# An antibody Fv against secreted Ly-6/uPAR domain-containing protein 2

The starting design is an antibody Fv that sits on its target, secreted Ly-6/uPAR domain-containing protein 2, using loops from both chains.

Target sequence: MQFHAGFLLAILLSLQLASAQAMWCHHCKGFGGCSHKSRCRGDSTHCVTVATRDLISFNNLPLVTKRCQRGCPTIESLGLGPNVSIVCCQASLCNQD

Starting design: VH: QVQLQESGPGLVKPSETLSLTCTVSGFSLSSGAWHWVRQAPGKGLEWLGVIDHSGNSGYNTPFTSRLTISVDTSKNQFSLKLSSVTAADTAVYYCARNETTYLLHWGQGTLVTVSS VL: EIVLTQSPDFQSVTPKEKVTITCRASQSVDDQLHWYQQKPDQSPKLLIKHVDELESGIPSRFSGSGSGTDFTLTINSLEAEDAATYYCQQHYGVHDTFGQGTKLEIK

This is the structural model for those sequences.
Amino acid sequence: MQFHAGFLLAILLSLQLASAQAMWCHHCKGFGGCSHKSRCRGDSTHCVTVATRDLISFNNLPLVTKRCQRGCPTIESLGLGPNVSIVCCQASLCNQD
Amino acid sequence: QVQLQESGPGLVKPSETLSLTCTVSGFSLSSGAWHWVRQAPGKGLEWLGVIDHSGNSGYNTPFTSRLTISVDTSKNQFSLKLSSVTAADTAVYYCARNETTYLLHWGQGTLVTVSS
Amino acid sequence: EIVLTQSPDFQSVTPKEKVTITCRASQSVDDQLHWYQQKPDQSPKLLIKHVDELESGIPSRFSGSGSGTDFTLTINSLEAEDAATYYCQQHYGVHDTFGQGTKLEIK
Repeated sequence: MQFHAGFLLAILLSLQLASAQAMWCHHCKGFGGCSHKSRCRGDSTHCVTVATRDLISFNNLPLVTKRCQRGCPTIESLGLGPNVSIVCCQASLCNQD
Repeated sequence: QVQLQESGPGLVKPSETLSLTCTVSGFSLSSGAWHWVRQAPGKGLEWLGVIDHSGNSGYNTPFTSRLTISVDTSKNQFSLKLSSVTAADTAVYYCARNETTYLLHWGQGTLVTVSS
Repeated sequence: EIVLTQSPDFQSVTPKEKVTITCRASQSVDDQLHWYQQKPDQSPKLLIKHVDELESGIPSRFSGSGSGTDFTLTINSLEAEDAATYYCQQHYGVHDTFGQGTKLEIK
């Protein structure tokens, strides 16, 4: 019998750390919305959606940016105009349209 | 293999409209967002604007009154028109593509000179 | 408006040296910062995406680091072909903006 409690614990911790570190978000930019599944960096805590109309669009759709991020940004921190919306969430791929 | 190629007149007179076309091969226009970036001689890169295959566009603030970007999906092309040009608009003009957040595919660039 | 300020504007360097170029953002751009190389009379070429992810085909002597407002591009053992202008670019805001560029020349 070559079972070691320390070895089994290390395997379980590695599986849990890998699962906890495998956050996914949509990471893309597109008018009206977008979708592109991406694996986030290990320190990401949120999926973010930012929509703005500061750019001129002939179809009058907002420019939507989706990304992984550490924390949730404020409108002020983005340096964008007054027509900005921000939605943050903390589950994998939760920033879907 | 993705290729982007700029085309259009290399010389434009002041006050006239600068007009360029980017021809795309290897990808459909629906597979990304399509940008114009320019570079004045000896200067840095300046982002002009972006368009998608449905014709939705956005422009950098200084250009909102003079710049139009358009798309022709039947030819797999997108275009730039910059009105009321001056010598300050002399630059190499690049088209570029992104799928996510960075400009991965670039055209070779075309020099447009604004001169009498 | 997010302004990217690179340092230095110009650097004369010797082959095999370690070269460091910085990019400072006027506000946090999180990890939405990319680096491009532009050789004379050529289009810009993507080197590094999302701060530290090396693009396919780029030599491993290039690396990136940083977060938030302060970012660094490092060339660990400079080669003669690395003489170029380097740009950082942010994608955090609505306006994609570039730094003013850092020109490297070989001595």

All structures and binding changes here are computational predictions, not experimental observations. H: and L: mark the binder's heavy and light chains, and unprefixed residues belong to the target. Numbering runs sequentially along each chain, with no antibody scheme applied.

CDR-H2 rests against target Phe31, Ile56, Asn59 and Leu61, while CDR-H3 touches His36. CDR-L1 and CDR-L2 offer aspartates to Arg41, and CDR-L3 reaches from Lys29 to Leu78 and Leu80. Each variant is built from, and ranked against, the incumbent: the best design so far.

## CDR-L1 and CDR-H2

L:Q27S shortens a glutamine that hydrogen-bonds to the backbone of Ser77 and Leu78 in a target helix. Predicted binding is essentially unchanged, and the start remains the incumbent. Serine only grazes those residues, while H:Thr100 gains a backbone bond with Lys29. The helix bonds seem dispensable or easily offset.

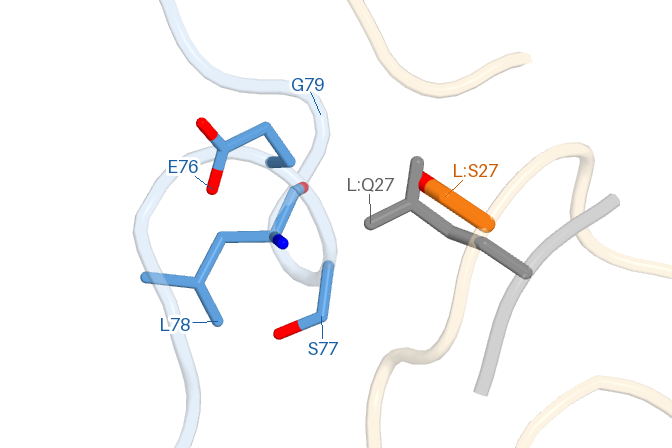
L:Q27S near Ser77 and Leu78, with the old side chain gray, the new one orange and target residues blue. Throughout, dashed lines are the polar contacts of just the one model drawn; the text follows the consensus of the predictions, so the two can differ.

H:D52F puts an aromatic ring in place of an aspartate lying against Phe31. The variant underperforms by a wide margin in silico and is dropped. It cannot be placed reliably on the target, so contacts offer no explanation, though the ring may simply be too bulky.

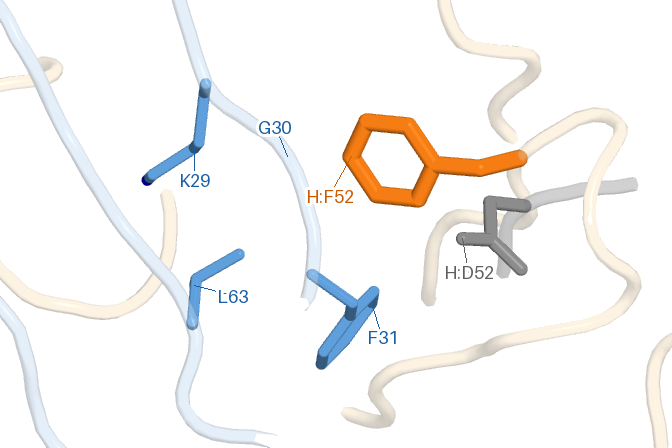
H:D52F beside Lys29, Gly30, Phe31 and Leu63.

## The CDR3 loops and the target's strands

L:H91R replaces a histidine that touches and hydrogen-bonds to Lys29. Predicted binding is improved, making this variant the incumbent. Arginine brings a positive charge near the lysine, which ought to be unfavorable, and two light-chain contacts with His27 disappear. The benefit may be indirect: H:Thr100 gains a backbone bond with Lys29, H:Thr101 meets His27, and L:Gln27 settles against Ser77.

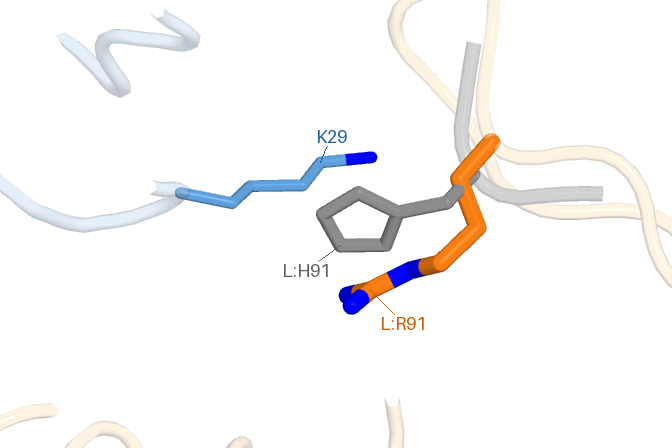
L:H91R next to Lys29.

H:T101Q lengthens the threonine that now contacts His27 and Cys28. The mutation is predicted to impair binding, so threonine stays. Glutamine keeps both contacts and adds hydrogen bonds to the backbone of Cys28 and Lys66, while L:Tyr92 loses its packing against Ser77. The added bonds perhaps fail to repay the cost of desolvating and ordering a flexible side chain.

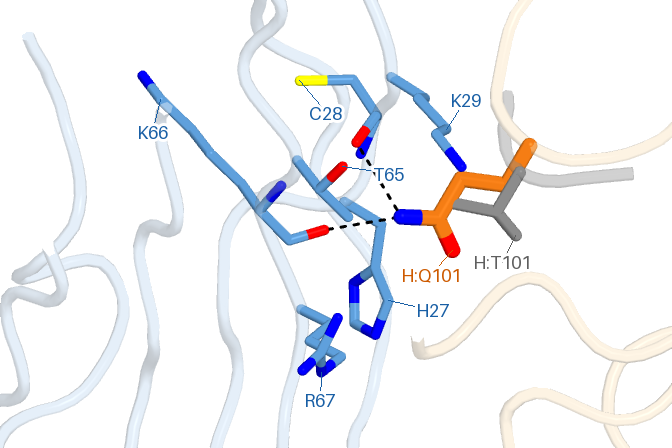
H:T101Q with His27, Cys28 and Lys66.

L:Y92S removes a tyrosine that lies across Arg67, Gln69, Ser77 and Leu78, with hydrogen bonds to Arg67, Gln69 and Ser77. Predicted binding is reduced, and the incumbent stands. Serine merely brushes Leu78 and Leu80, L:Gln27 lets go of Ser77, and L:Val94 loses Leu80. The ring probably both covers target surface and steadies its neighbors.

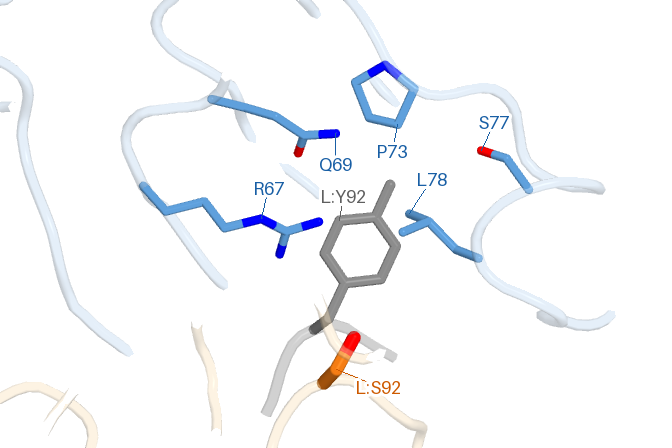
L:Y92S facing Arg67, Gln69, Ser77 and Leu78.

## CDR-H2 along the target loop

H:Y59F strips the hydroxyl from a tyrosine whose backbone hydrogen-bonds to that of target Ser57. The variant ties with the incumbent in silico and is not adopted. Phenylalanine makes only a faint contact with Asp54, suggesting that neither the hydroxyl nor the backbone bond contributes much.

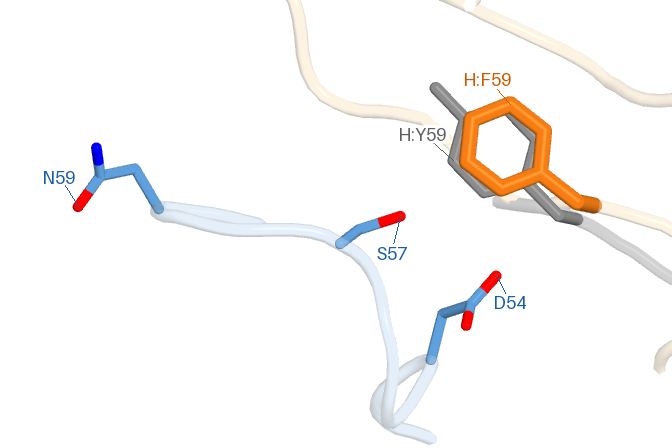
H:Y59F near target Asp54, Ser57 and Asn59.

H:S57T adds a methyl group to a serine that hydrogen-bonds to Asn59 through both backbone and side chain. Predicted binding stays about the same, and serine is retained. Threonine only skims Phe31, Asp54, Ser57 and Asn59, so these bonds also appear expendable.

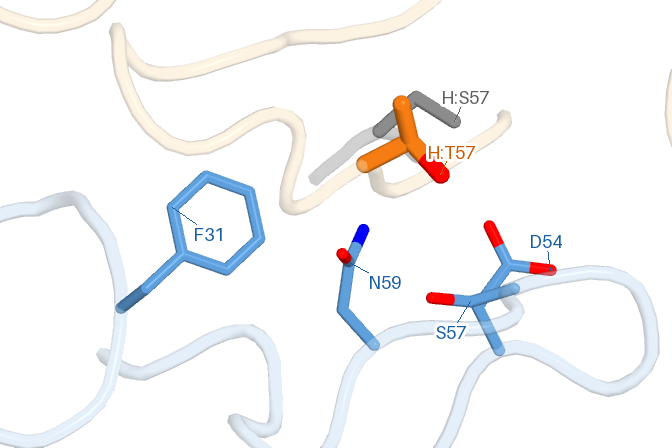
H:S57T with target Phe31, Asp54, Ser57 and Asn59.

H:N56L substitutes a similarly sized hydrophobic residue for an asparagine that contacts Phe31 and Leu61 and bonds to the Leu61 backbone. It underperforms in silico and is set aside. Leucine fits against Phe31, Asn59 and Leu61, but its side chain cannot hydrogen-bond, and L:Val94 also loses a backbone bond to Lys29. Despite its greasy neighbors, this position seems to need a polar group.

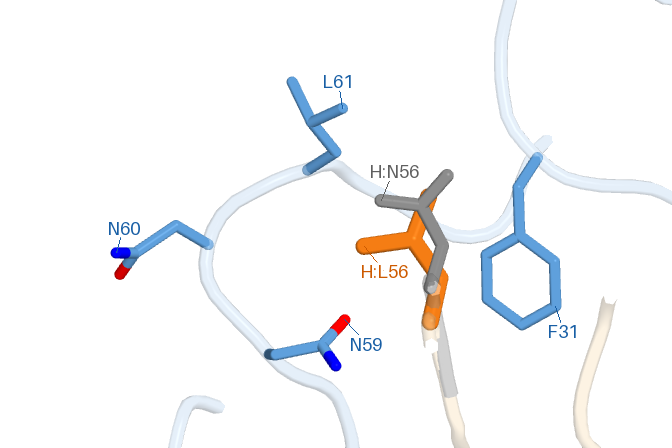
H:N56L among Phe31, Asn59, Asn60 and Leu61.

## The light chain around Leu80

L:V94P changes a valine that contacts Thr52, Phe58 and Leu80 and bonds through its backbone to Lys29. The mutation is predicted to improve binding and joins L:H91R in the incumbent. Proline preserves the packing without the Lys29 bond, and H:Asn56 gains a hydrogen bond to Asn60. Because proline restricts the backbone, it may hold CDR-L3 in a shape that suits this patch.

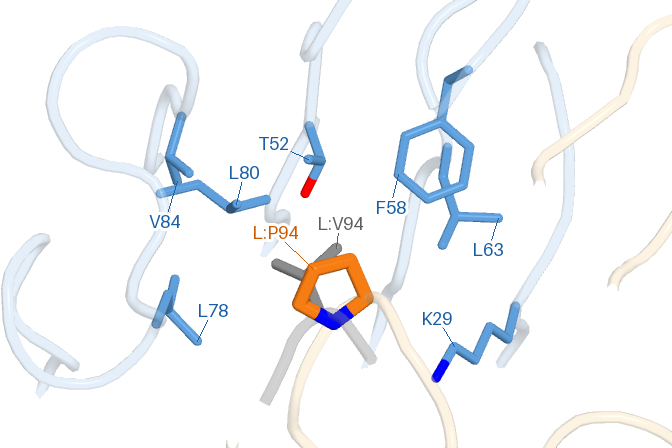
L:V94P with Lys29, Thr52, Phe58 and Leu80.

L:Q27R introduces a charge where glutamine touches Ser77 and bonds to its backbone. Predicted binding is effectively unchanged, leaving the incumbent in place. Arginine bonds to the Gly79 backbone instead, while L:Asp30 and L:Tyr92 lose hydrogen bonds and H:Ser57 gains one. With serine also neutral, this looks like a tolerant position.

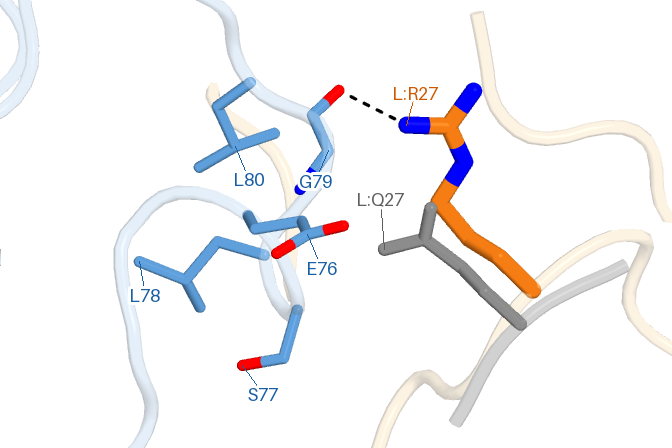
L:Q27R along the target stretch from Glu76 to Leu80.

## Around Lys29 and the target loops

H:S57R places a long, positive side chain where serine bonds to Asn59. Predicted binding is reduced, and the mutation is discarded. Arginine has only glancing contacts with Phe31, Asp54 and Ser57, and H:Asn56 loses its bond to Asn60. Threonine gave up the Asn59 bonds without penalty, so bulk or charge is the likelier cause.

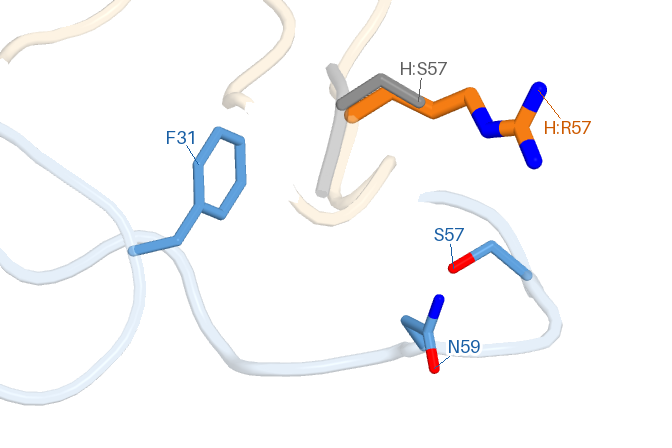
H:S57R near target Phe31, Ser57 and Asn59.

L:D96E extends by one carbon the aspartate that forms a salt bridge with Lys29. The variant performs about as well in silico and is not carried forward. Glutamate finds no stable partner, and the pose shifts: H:Trp47 and H:Val50 meet Phe58, H:Asp52 trades Phe31 for Leu61, and H:Asn56 loses Phe31 and Asn60. The new packing may compensate for the lost salt bridge.

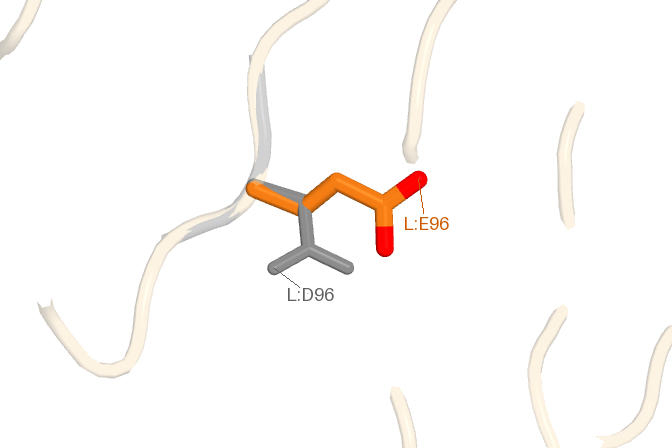
L:D96E, with the old binder laid onto the new pose and no target residue close enough to draw.

H:N56Q lengthens the asparagine that contacts Phe31 and Leu61 and now bonds to Asn60. Predicted binding holds level, so asparagine stays. Glutamine keeps the packing and bonds to the Leu61 backbone, as several light-chain contacts rearrange. Set beside leucine, this suggests that the amide matters more than its exact reach.

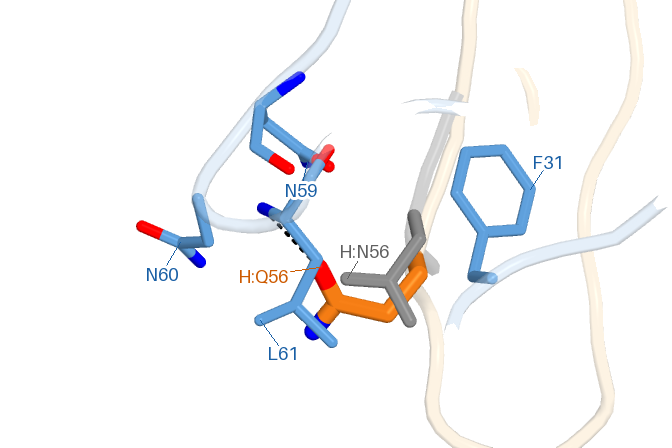
H:N56Q beside Phe31, Asn60 and Leu61.

H:Y59W enlarges the tyrosine whose backbone pairs with target Ser57. The mutation is predicted to make little difference and is not kept. Tryptophan preserves that bond and adds packing against Ile56, Ser57 and Asn59, but H:Asn56 loses its bond to Asn60. Gain and loss may cancel, or the choice of aromatic ring may hardly matter here.

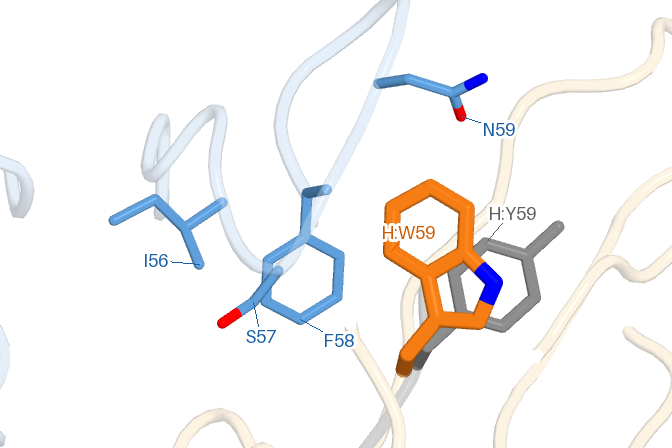
H:Y59W alongside target Ile56, Ser57, Phe58 and Asn59.

## CDR-H3 beside His36

H:T100L puts leucine in place of a threonine that touches His36 and shares a backbone hydrogen bond with Lys29. Predicted binding is sharply reduced, and threonine is retained. Leucine still reaches His36, but the backbone bond is gone. H:Asn98 also loses Lys29, H:Thr101 loses His27, and H:Asn56 loses Asn60. The larger side chain probably displaces CDR-H3 from the target strand.

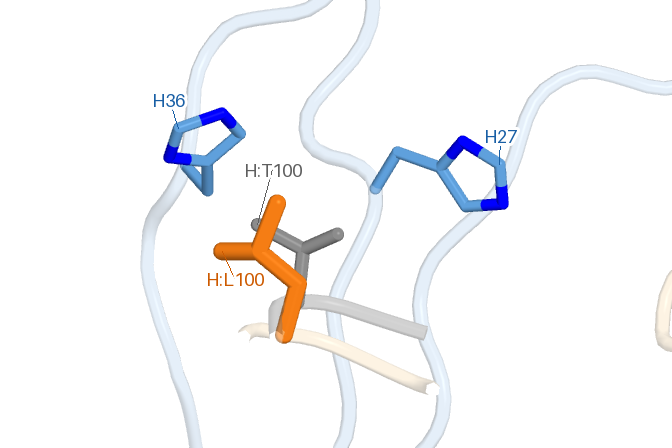
H:T100L with His27 and His36.

## What the target wants

The best design carries L:H91R/L:V94P. It far outperforms the start in silico, although its modelled interface is only moderately confident.

Final design: VH: QVQLQESGPGLVKPSETLSLTCTVSGFSLSSGAWHWVRQAPGKGLEWLGVIDHSGNSGYNTPFTSRLTISVDTSKNQFSLKLSSVTAADTAVYYCARNETTYLLHWGQGTLVTVSS VL: EIVLTQSPDFQSVTPKEKVTITCRASQSVDDQLHWYQQKPDQSPKLLIKHVDELESGIPSRFSGSGSGTDFTLTINSLEAEDAATYYCQQRYGPHDTFGQGTKLEIK

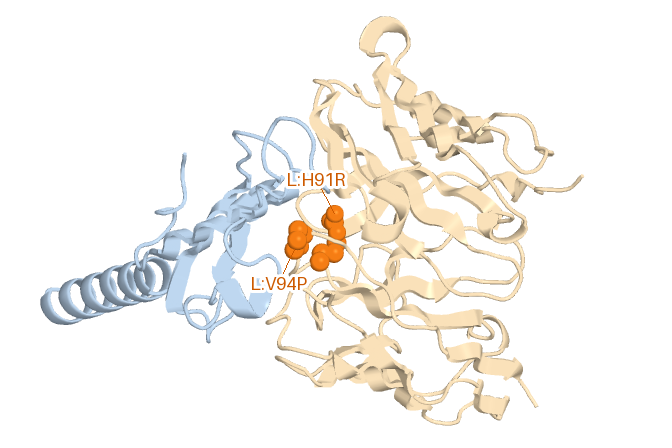
The final complex, with the target pale blue, the binder pale orange and the side chains of L:H91R/L:V94P as orange spheres.

The predictions favor a binder that seats both CDR3 loops against the strand from His27 to Lys29. In CDR-L3, that means arginine at L:91 despite the nearby lysine, a broad aromatic residue at L:92 over Arg67, Gln69 and Leu78, and proline at L:94 against Thr52, Phe58 and Leu80. In CDR-H3, compact threonines are preferred at H:100 and H:101.

In CDR-H2, the predictions favor aspartate over phenylalanine at H:52, an amide at H:56 and a small residue at H:57. There is more freedom at L:27 and among aromatics at H:59, while L:96 accepts glutamate with a change of pose. The changes to avoid are added bulk at H:52, H:100 or H:101, arginine at H:57, a purely hydrophobic side chain at H:56, and loss of the ring at L:92.